Engineer: A histidine on an exposed strand, with a glutamate and a leucine nearby, marks this site on a putative nickel-responsive regulator. The binder is an 81-residue helical miniprotein.

Target sequence: MEKITRIGVSLEPDLLKKFDRLIEKKGYANRSKAVRDLIRKALVTETYEKGDKQVYGTITMVYDHHVGGVTDKLLRYQHDYRRNIMTTSHVHIDHKNCLEVVVVKGKAKSIKEMADKIASVRGVRHGELSITGLE

Starting binder: SNKKLEIFIDLYYEIRYIGDRLIRKGDKKGLKKLIKITIKIIKKASKILKKEEFSEEDQIFFQNKINDLANFVPYMEYYLQ

Here is the predicted structure of the unmutated complex.
Amino acid sequence: MEKITRIGVSLEPDLLKKFDRLIEKKGYANRSKAVRDLIRKALVTETYEKGDKQVYGTITMVYDHHVGGVTDKLLRYQHDYRRNIMTTSHVHIDHKNCLEVVVVKGKAKSIKEMADKIASVRGVRHGELSITGLE
Amino acid sequence: SNKKLEIFIDLYYEIRYIGDRLIRKGDKKGLKKLIKITIKIIKKASKILKKEEFSEEDQIFFQNKINDLANFVPYMEYYLQ
Repeated sequence: MEKITRIGVSLEPDLLKKFDRLIEKKGYANRSKAVRDLIRKALVTETYEKGDKQVYGTITMVYDHHVGGVTDKLLRYQHDYRRNIMTTSHVHIDHKNCLEVVVVKGKAKSIKEMADKIASVRGVRHGELSITGLE
Repeated sequence: SNKKLEIFIDLYYEIRYIGDRLIRKGDKKGLKKLIKITIKIIKKASKILKKEEFSEEDQIFFQNKINDLANFVPYMEYYLQ
């Protein structure tokens, strides 16, 4: 059974001040809890990205369908990764802009590569990947 | 084998390509025609999924892609207004 270990860290004063404001705004009770949560989040993310385990996630994108070639290029990438795509949803934000969410599964590396390609397309304003797993 | 699934997936993306192009051009007449064709394709794909043998994984993928195409119909209809 592991006990809590205390550590000391040295931070630039302005950085610490900004961190304290952020964690207070987010409602954290103390620095130790906030740091612990950041460490856990980083470790979970690293595990999914390194592993050959199947992960699930979403790729959320906003794009202007009037930008030349944007839709064609997005559809080409999605077709290339078609076995990684479980389902997709299209929502009109307005006359020009589409919100599209692609629900994905596969090895974390493959999903990250797909998301990076989508985010790189001219006309895509937000290409964001969120990864999770069953365990 | 899942060759019919692969054909349907390719068809889904082709309908997406054509639909987006017709929308950009403002071609409402072409879009109405594509919607009618798309509905027929959805019905045929649903029958294939129901009558033929697929692995559990392929059944899920096929049904999800049918649903995705079905949801693209109202997306296209938005641009007829």

Analyst: That histidine is the target's H90. Binder helix 1 lies along the target helix carrying L75, H79 and R82, while binder helix 3 follows the strand from M86 to H92. All structures and binding effects here are computed, and none is measured.

Engineer: The first step makes the mutations S1->M and Y75->F. Is binding preserved?

Analyst: Preserved and improved, the predictions say. The binder's M1 reaches target R83, where serine had no steady contact. F75 keeps the tyrosine's packing on target H90 and H92 and adds C98, so the hydroxyl seems dispensable. Binder E6 loses its salt bridge to target R82. Either mutation could supply the gain, and both enter the parent sequence, the best design so far.

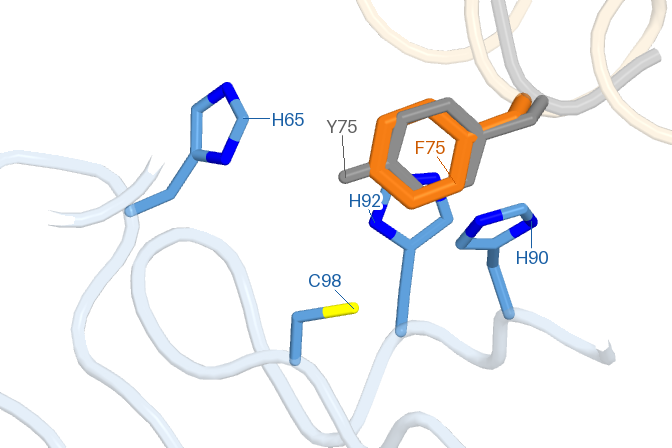
Y75->F near target H90, H92 and C98, with the old side chain gray, the new one orange and target residues blue. Here and below, any dashes link polar atoms that lie close in one sampled model; a bond that most other predictions lack is treated as absent in the text.

Engineer: Do E6->L and R16->L undermine what the parent sequence does well?

Analyst: Yes, severely: the model can no longer place the binder with confidence. E6 formed a salt bridge with target R83, and R16 formed one with target E100 while lying against L75 and H90. Leucine can replace neither charge pair, a plausible cause. Both mutations are dropped.

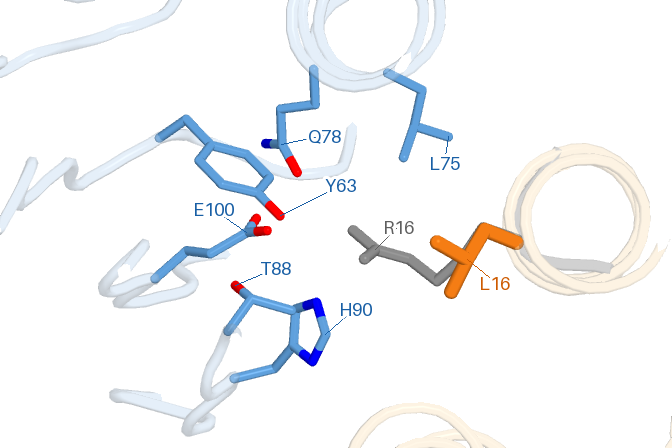
R16->L laid onto the parent's pose, near target L75, H90 and E100.

Engineer: Is the variant with R16->Y and Y78->F a stronger or weaker binder?

Analyst: Much weaker in the predictions, so it is discarded. Y16 still touches target L75 and H90 but cannot form the salt bridge to E100. On helix 3, F78 keeps target H92 and adds H95, while binder N64 loses a backbone hydrogen bond. The missing positive charge is the likeliest culprit.

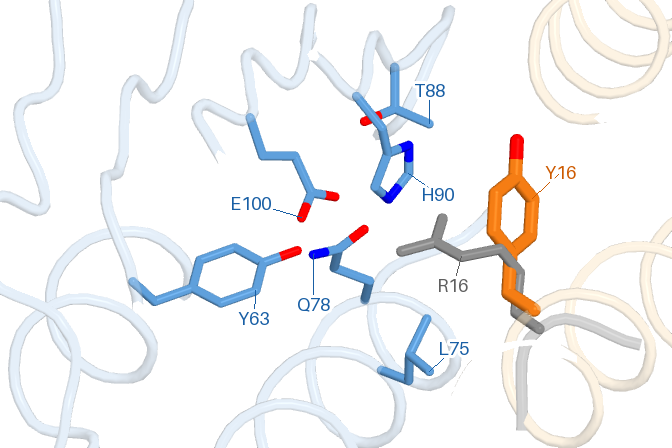
R16->Y near target L75, H90 and E100.

Engineer: What happens if we go with Y13->I and D68->E?

Analyst: Predicted binding collapses, leaving no reliable pose, and the parent sequence stands. The Y13 ring covered target L75, Q78 and H79, which a smaller, branched isoleucine may be unable to do. D68 hydrogen-bonded to target T87 and the T88 backbone, and glutamate changes its reach. Their effects can't be separated.

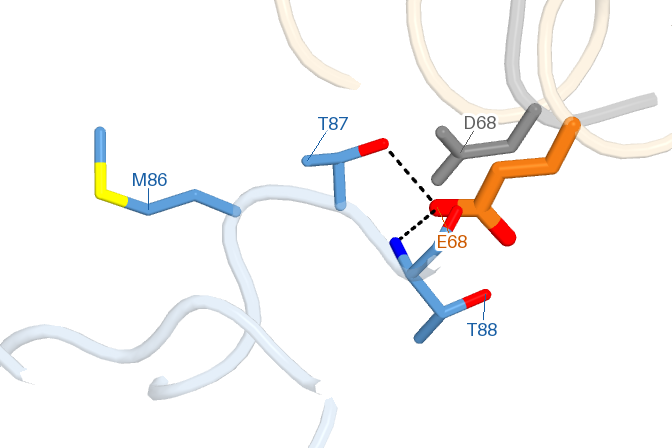
D68->E beside target M86, T87 and T88.

Engineer: Does binding hold up with N64->V and Y78->T?

Analyst: No, the predictions have it reduced. V64 rests against target T87 but lacks the amide that bonded to the M86 backbone. T78 gives up the ring's contact with target H92. Both losses may matter, and neither mutation is kept.

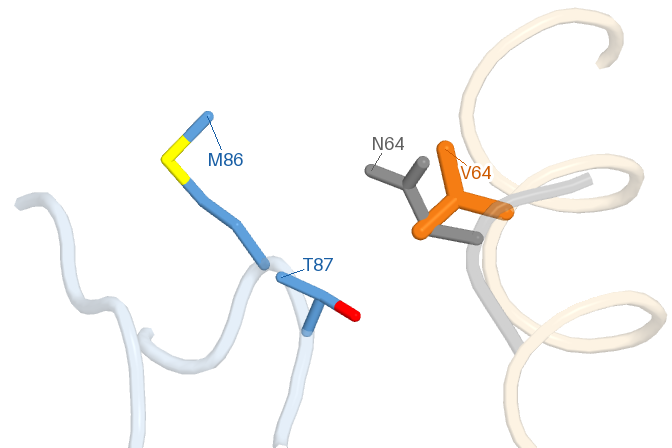
N64->V beside target M86 and T87.

Engineer: Do Y13->F and D68->T undercut the parent sequence?

Analyst: Yes, predicted binding falls, and the pair is set aside. F13 loses the hydrogen bond to the target's Q78 backbone but keeps the ring contacts and adds R82. T68 retains its hydrogen bonds yet stops packing against target T87. Binder N64 and R24 also lose hydrogen bonds, suggesting a wider shift.

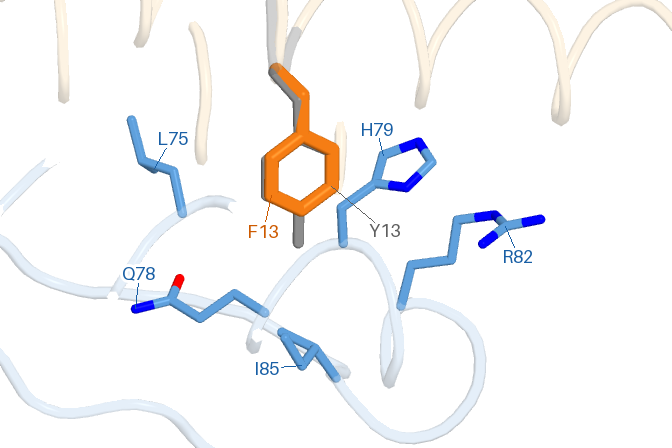
Y13->F near target L75, Q78, H79 and R82.

Engineer: Stronger or weaker with F61->L and F72->W?

Analyst: Stronger, as modelled, and both join the parent sequence. W72 reaches target H90, which phenylalanine did not steadily touch, while L61 only grazes target I85 and M86, where F61 sat snugly. The broader indole against the histidine is an appealing explanation, though it is not isolated.

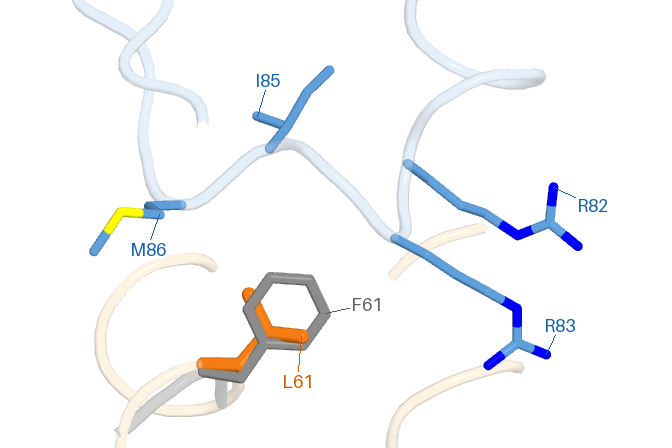
F61->L near target I85 and M86.

Engineer: What comes of Y13->F, E14->A and I37->L?

Analyst: Predicted binding is roughly unchanged, so the parent sequence stays. F13 covers target L75, Q78 and H79 without the tyrosine's hydrogen bond, and positions 14 and 37 have no steady target contact before or after. The ring appears to matter more than its hydroxyl.

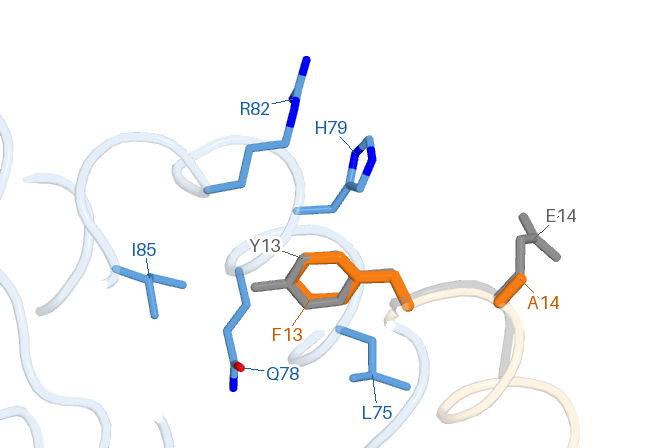
Y13->F and E14->A, with target L75, Q78 and H79.

Engineer: Is binding preserved with F8->L, Y13->F and D20->S?

Analyst: It is predicted to improve, and all three carry forward. F13 behaves as in the last step, position 8 stays off the target, and S20 touches target T71 as aspartate did. Binder N64 gains packing on target T87. The contacts explain little, though removing an acid near target D72 might ease repulsion.

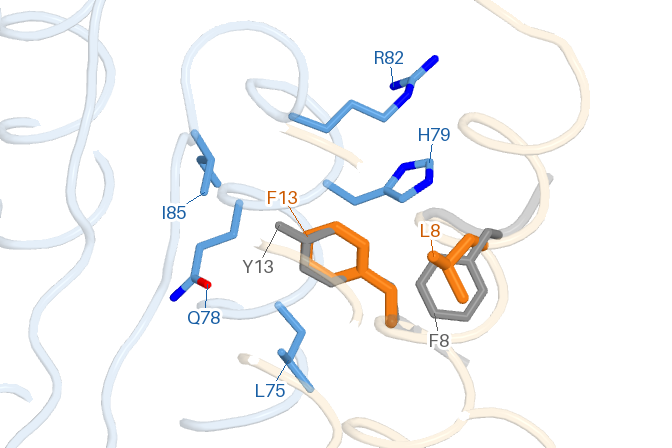
Y13->F and F8->L, with target L75, Q78 and H79.

Engineer: Do I9->L, R16->D, I23->V and E57->G undermine the parent sequence?

Analyst: Yes, drastically, with no trustworthy pose predicted, so none is kept. D16 puts a negative charge where arginine paired with target E100, and G57 removes the salt bridge to target K105. I9 had rested on target R82, and I23 only brushed H65. Blame is uncertain, but every variant lacking R16 has fared badly.

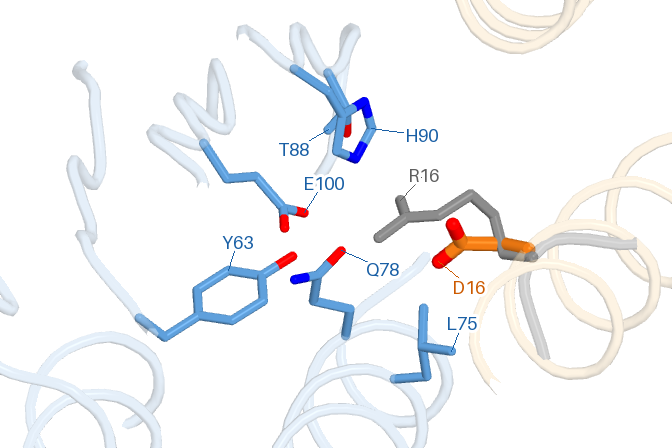
R16->D laid onto the parent's pose, near target L75, H90 and E100.

Engineer: Is the D10->G, I23->F, R24->H and L61->I variant stronger or weaker?

Analyst: Weaker by prediction, and it is dropped. G10 loses the hydrogen bond to target H79, and glycine may also loosen the helix. I61 loses its faint target contact. F23 merely skims target H65 and H66, and a new bond from H24 to the H65 backbone apparently cannot compensate.

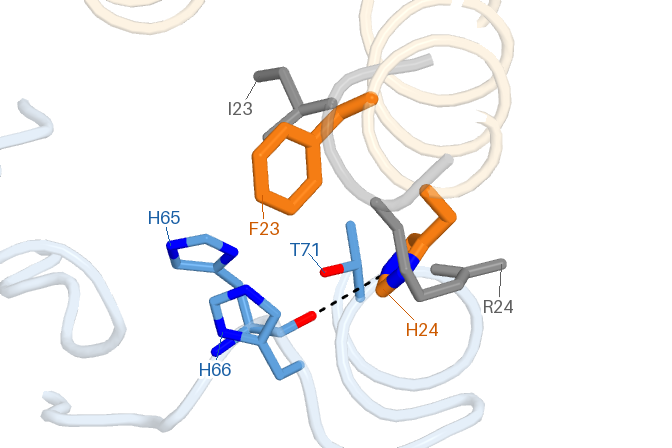
R24->H and I23->F near target H65, H66 and T71.

Engineer: What happens with D10->E, S46->K, S55->K and P74->S?

Analyst: Predicted binding improves, and this becomes the parent sequence. The longer E10 keeps the hydrogen bond to target H79, packs against it and reaches R82 for a salt bridge. The other positions make no steady target contact, but removing proline may regularize helix 3, where N71 now bonds to the target's H90 backbone. Binder F13 also gains target R82, so the credit may be shared.

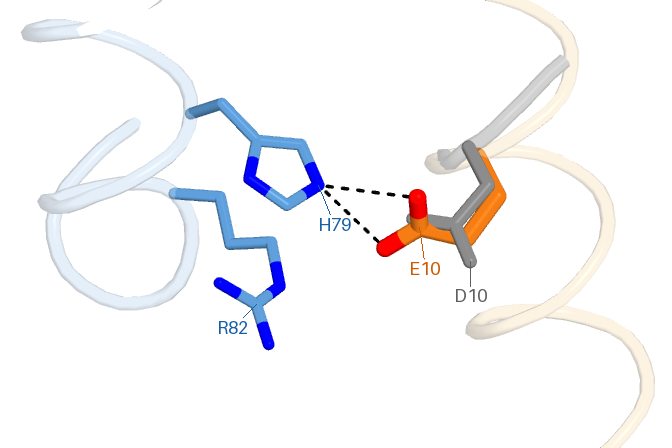
D10->E beside target H79 and R82.

Engineer: Does binding survive N64->R and D68->T intact?

Analyst: No, it is predicted to weaken, so the parent sequence stays. R64 leans on target M86 without bonding to its backbone, and T68 keeps the bond to target T87 but loses the one to the T88 backbone. Binder E57 also parts from target K105. The strand's exposed backbone seems to suit the original asparagine and aspartate.

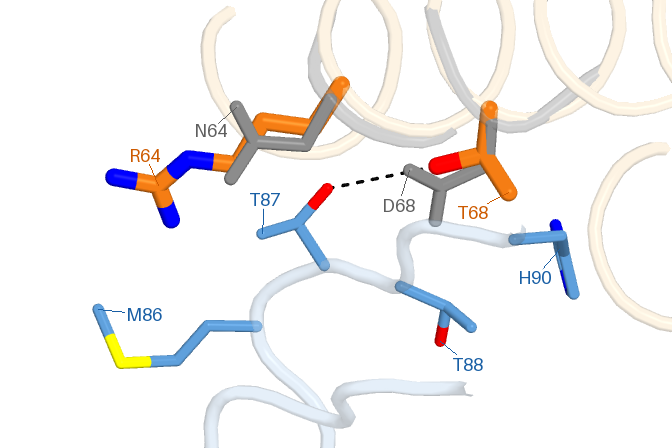
D68->T and N64->R along target M86, T87 and T88.

Engineer: Do E57->S and F75->L undermine the parent sequence?

Analyst: Yes, computed binding drops, and both are left behind. S57 cannot pair with target K105. The binder's L75 still touches target H90 and H92, but loses C98 and the backbone hydrogen bond to H92. Binder Y78 and Y79 lose contacts with target H95, suggesting that the phenyl ring helps seat this end of the helix.

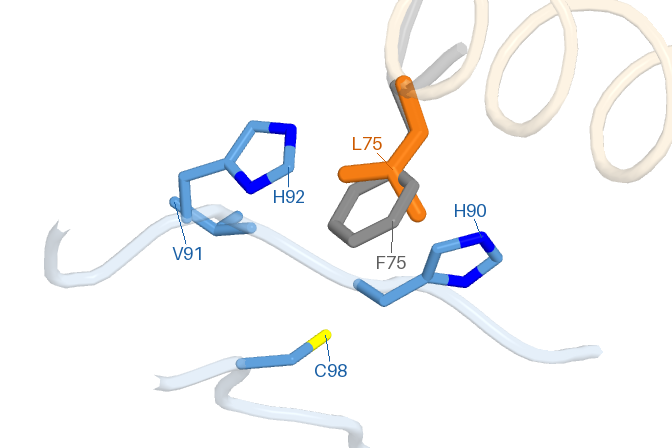
F75->L near target H90, H92 and C98.

Engineer: Stronger or weaker with F13->S and E57->D?

Analyst: Far weaker, the model says, and neither is kept. F13 spanned target L75, Q78, H79 and R82, whereas serine scarcely reaches H79. D57 keeps its charge but seems too short for target K105. Since the previous step lost that salt bridge at less cost, the missing ring probably does much of the damage.

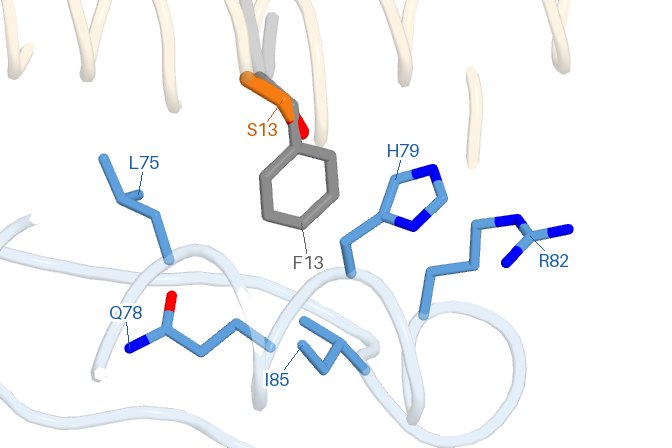
F13->S near target L75, Q78, H79 and R82.

Engineer: What if we go with I9->W, W72->E and F75->Q?

Analyst: Binding gets weaker in the predictions, so the parent sequence holds. W9 adds target I85 to its R82 contact, E72 hydrogen-bonds to target H90, and Q75 bonds to the H92 backbone but loses C98. Meanwhile binder E10 and R21 lose salt bridges to target R82 and D72. New polar contacts apparently don't repay the lost rings and charge pairs.

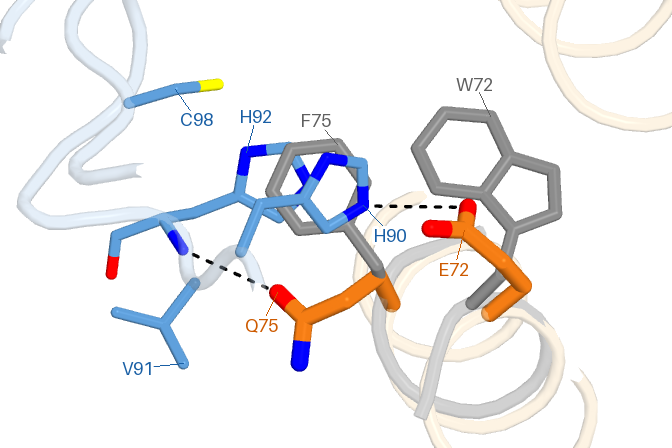
F75->Q and W72->E near target H90, H92 and C98.

Engineer: Is binding preserved with R21->M, R24->I, D68->Q and F75->Q?

Analyst: No, the predicted loss is large, and all are discarded. M21 forfeits the salt bridge to target D72, and I24 the hydrogen bond to T71. Q68 bonds to target T88 but no longer to its backbone or to T87. Q75 bonds to target H92 yet again misses C98. Loosening both helices at once probably explains the size of the drop.

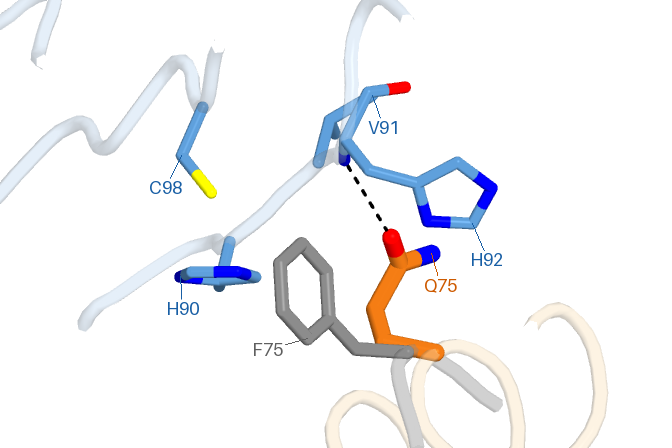
F75->Q beside target H90, V91, H92 and C98.

Engineer: Do E10->D, S20->D, L61->R and W72->F undermine the parent sequence?

Analyst: Yes, predicted binding declines, and they are dropped. D10 keeps its bonds to target H79 and R82 but loses the packing on H79, and F72 falls short of target H90. D20 still touches target T71, and R61 gains a bond to the R82 backbone. The result fits a preference for longer reach at 10 and 72, without proving it.

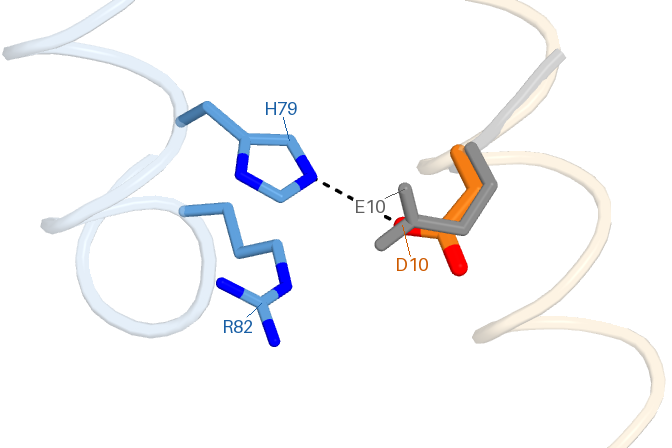
E10->D beside target H79 and R82.

Engineer: Is the F13->Y, Y17->R, L61->K and D68->E variant stronger or weaker?

Analyst: Weaker, as computed, so the parent sequence stays. Y13 regains the bond to the target's Q78 backbone, E68 reproduces the aspartate's contacts, and K61 loses only faint ones. The clearest loss is at 17, where tyrosine lay on target D72 and L75 and bonded to the R76 backbone, while arginine hardly engages. Binder I9 also leaves target R82.

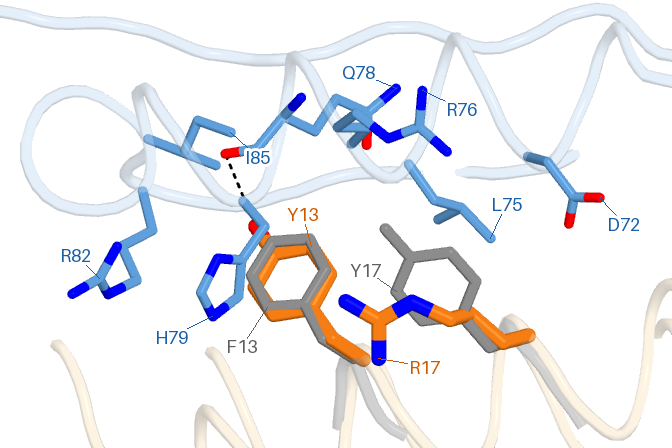
F13->Y and Y17->R near target D72, L75, R76, Q78 and H79.

Engineer: Which design comes out best overall?

Analyst: The one carrying S1->M, F8->L, D10->E, Y13->F, D20->S, S46->K, S55->K, F61->L, F72->W, P74->S and Y75->F. It is predicted to bind far better than the start, with a confidently modelled interface.

Final binder: MNKKLEILIELYFEIRYIGSRLIRKGDKKGLKKLIKITIKIIKKAKKILKKEEFKEEDQILFQNKINDLANWVSFMEYYLQ

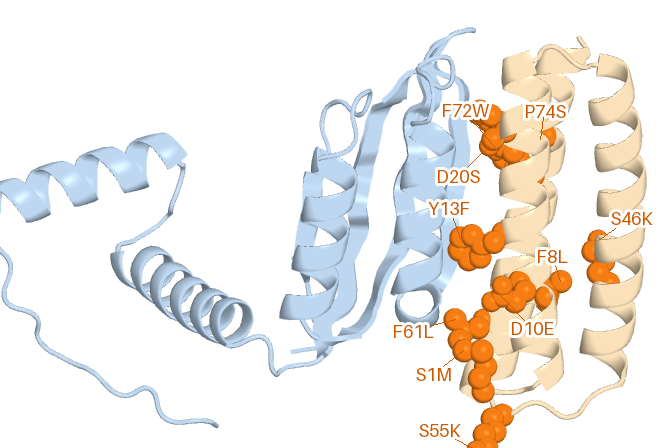
The final complex, with the target pale blue, the binder pale orange and side chains that differ from the start as orange spheres.

Engineer: So what does this target want from a binder?

Analyst: On helix 1, the predictions favor arginine at 16, lying across target L75 and H90 to reach E100, an aromatic ring at 13 and tyrosine at 17. Glutamate at 10 suits target H79 and R82, and arginines at 21 and 24 meet target D72 and T71.

On helix 3, they favor glutamate at 57 for target K105, and asparagine at 64 and aspartate at 68 for the strand backbone. Aromatic side chains at 72, 75, 78 and 79 cover the target's histidines, with tryptophan at 72 and phenylalanine at 75.

They argue against removing the positive charge at 16, shrinking the ring at 13, shortening 57 or trading the aromatic patch for polar groups. Because the mutations came in groups, each preference remains an inference.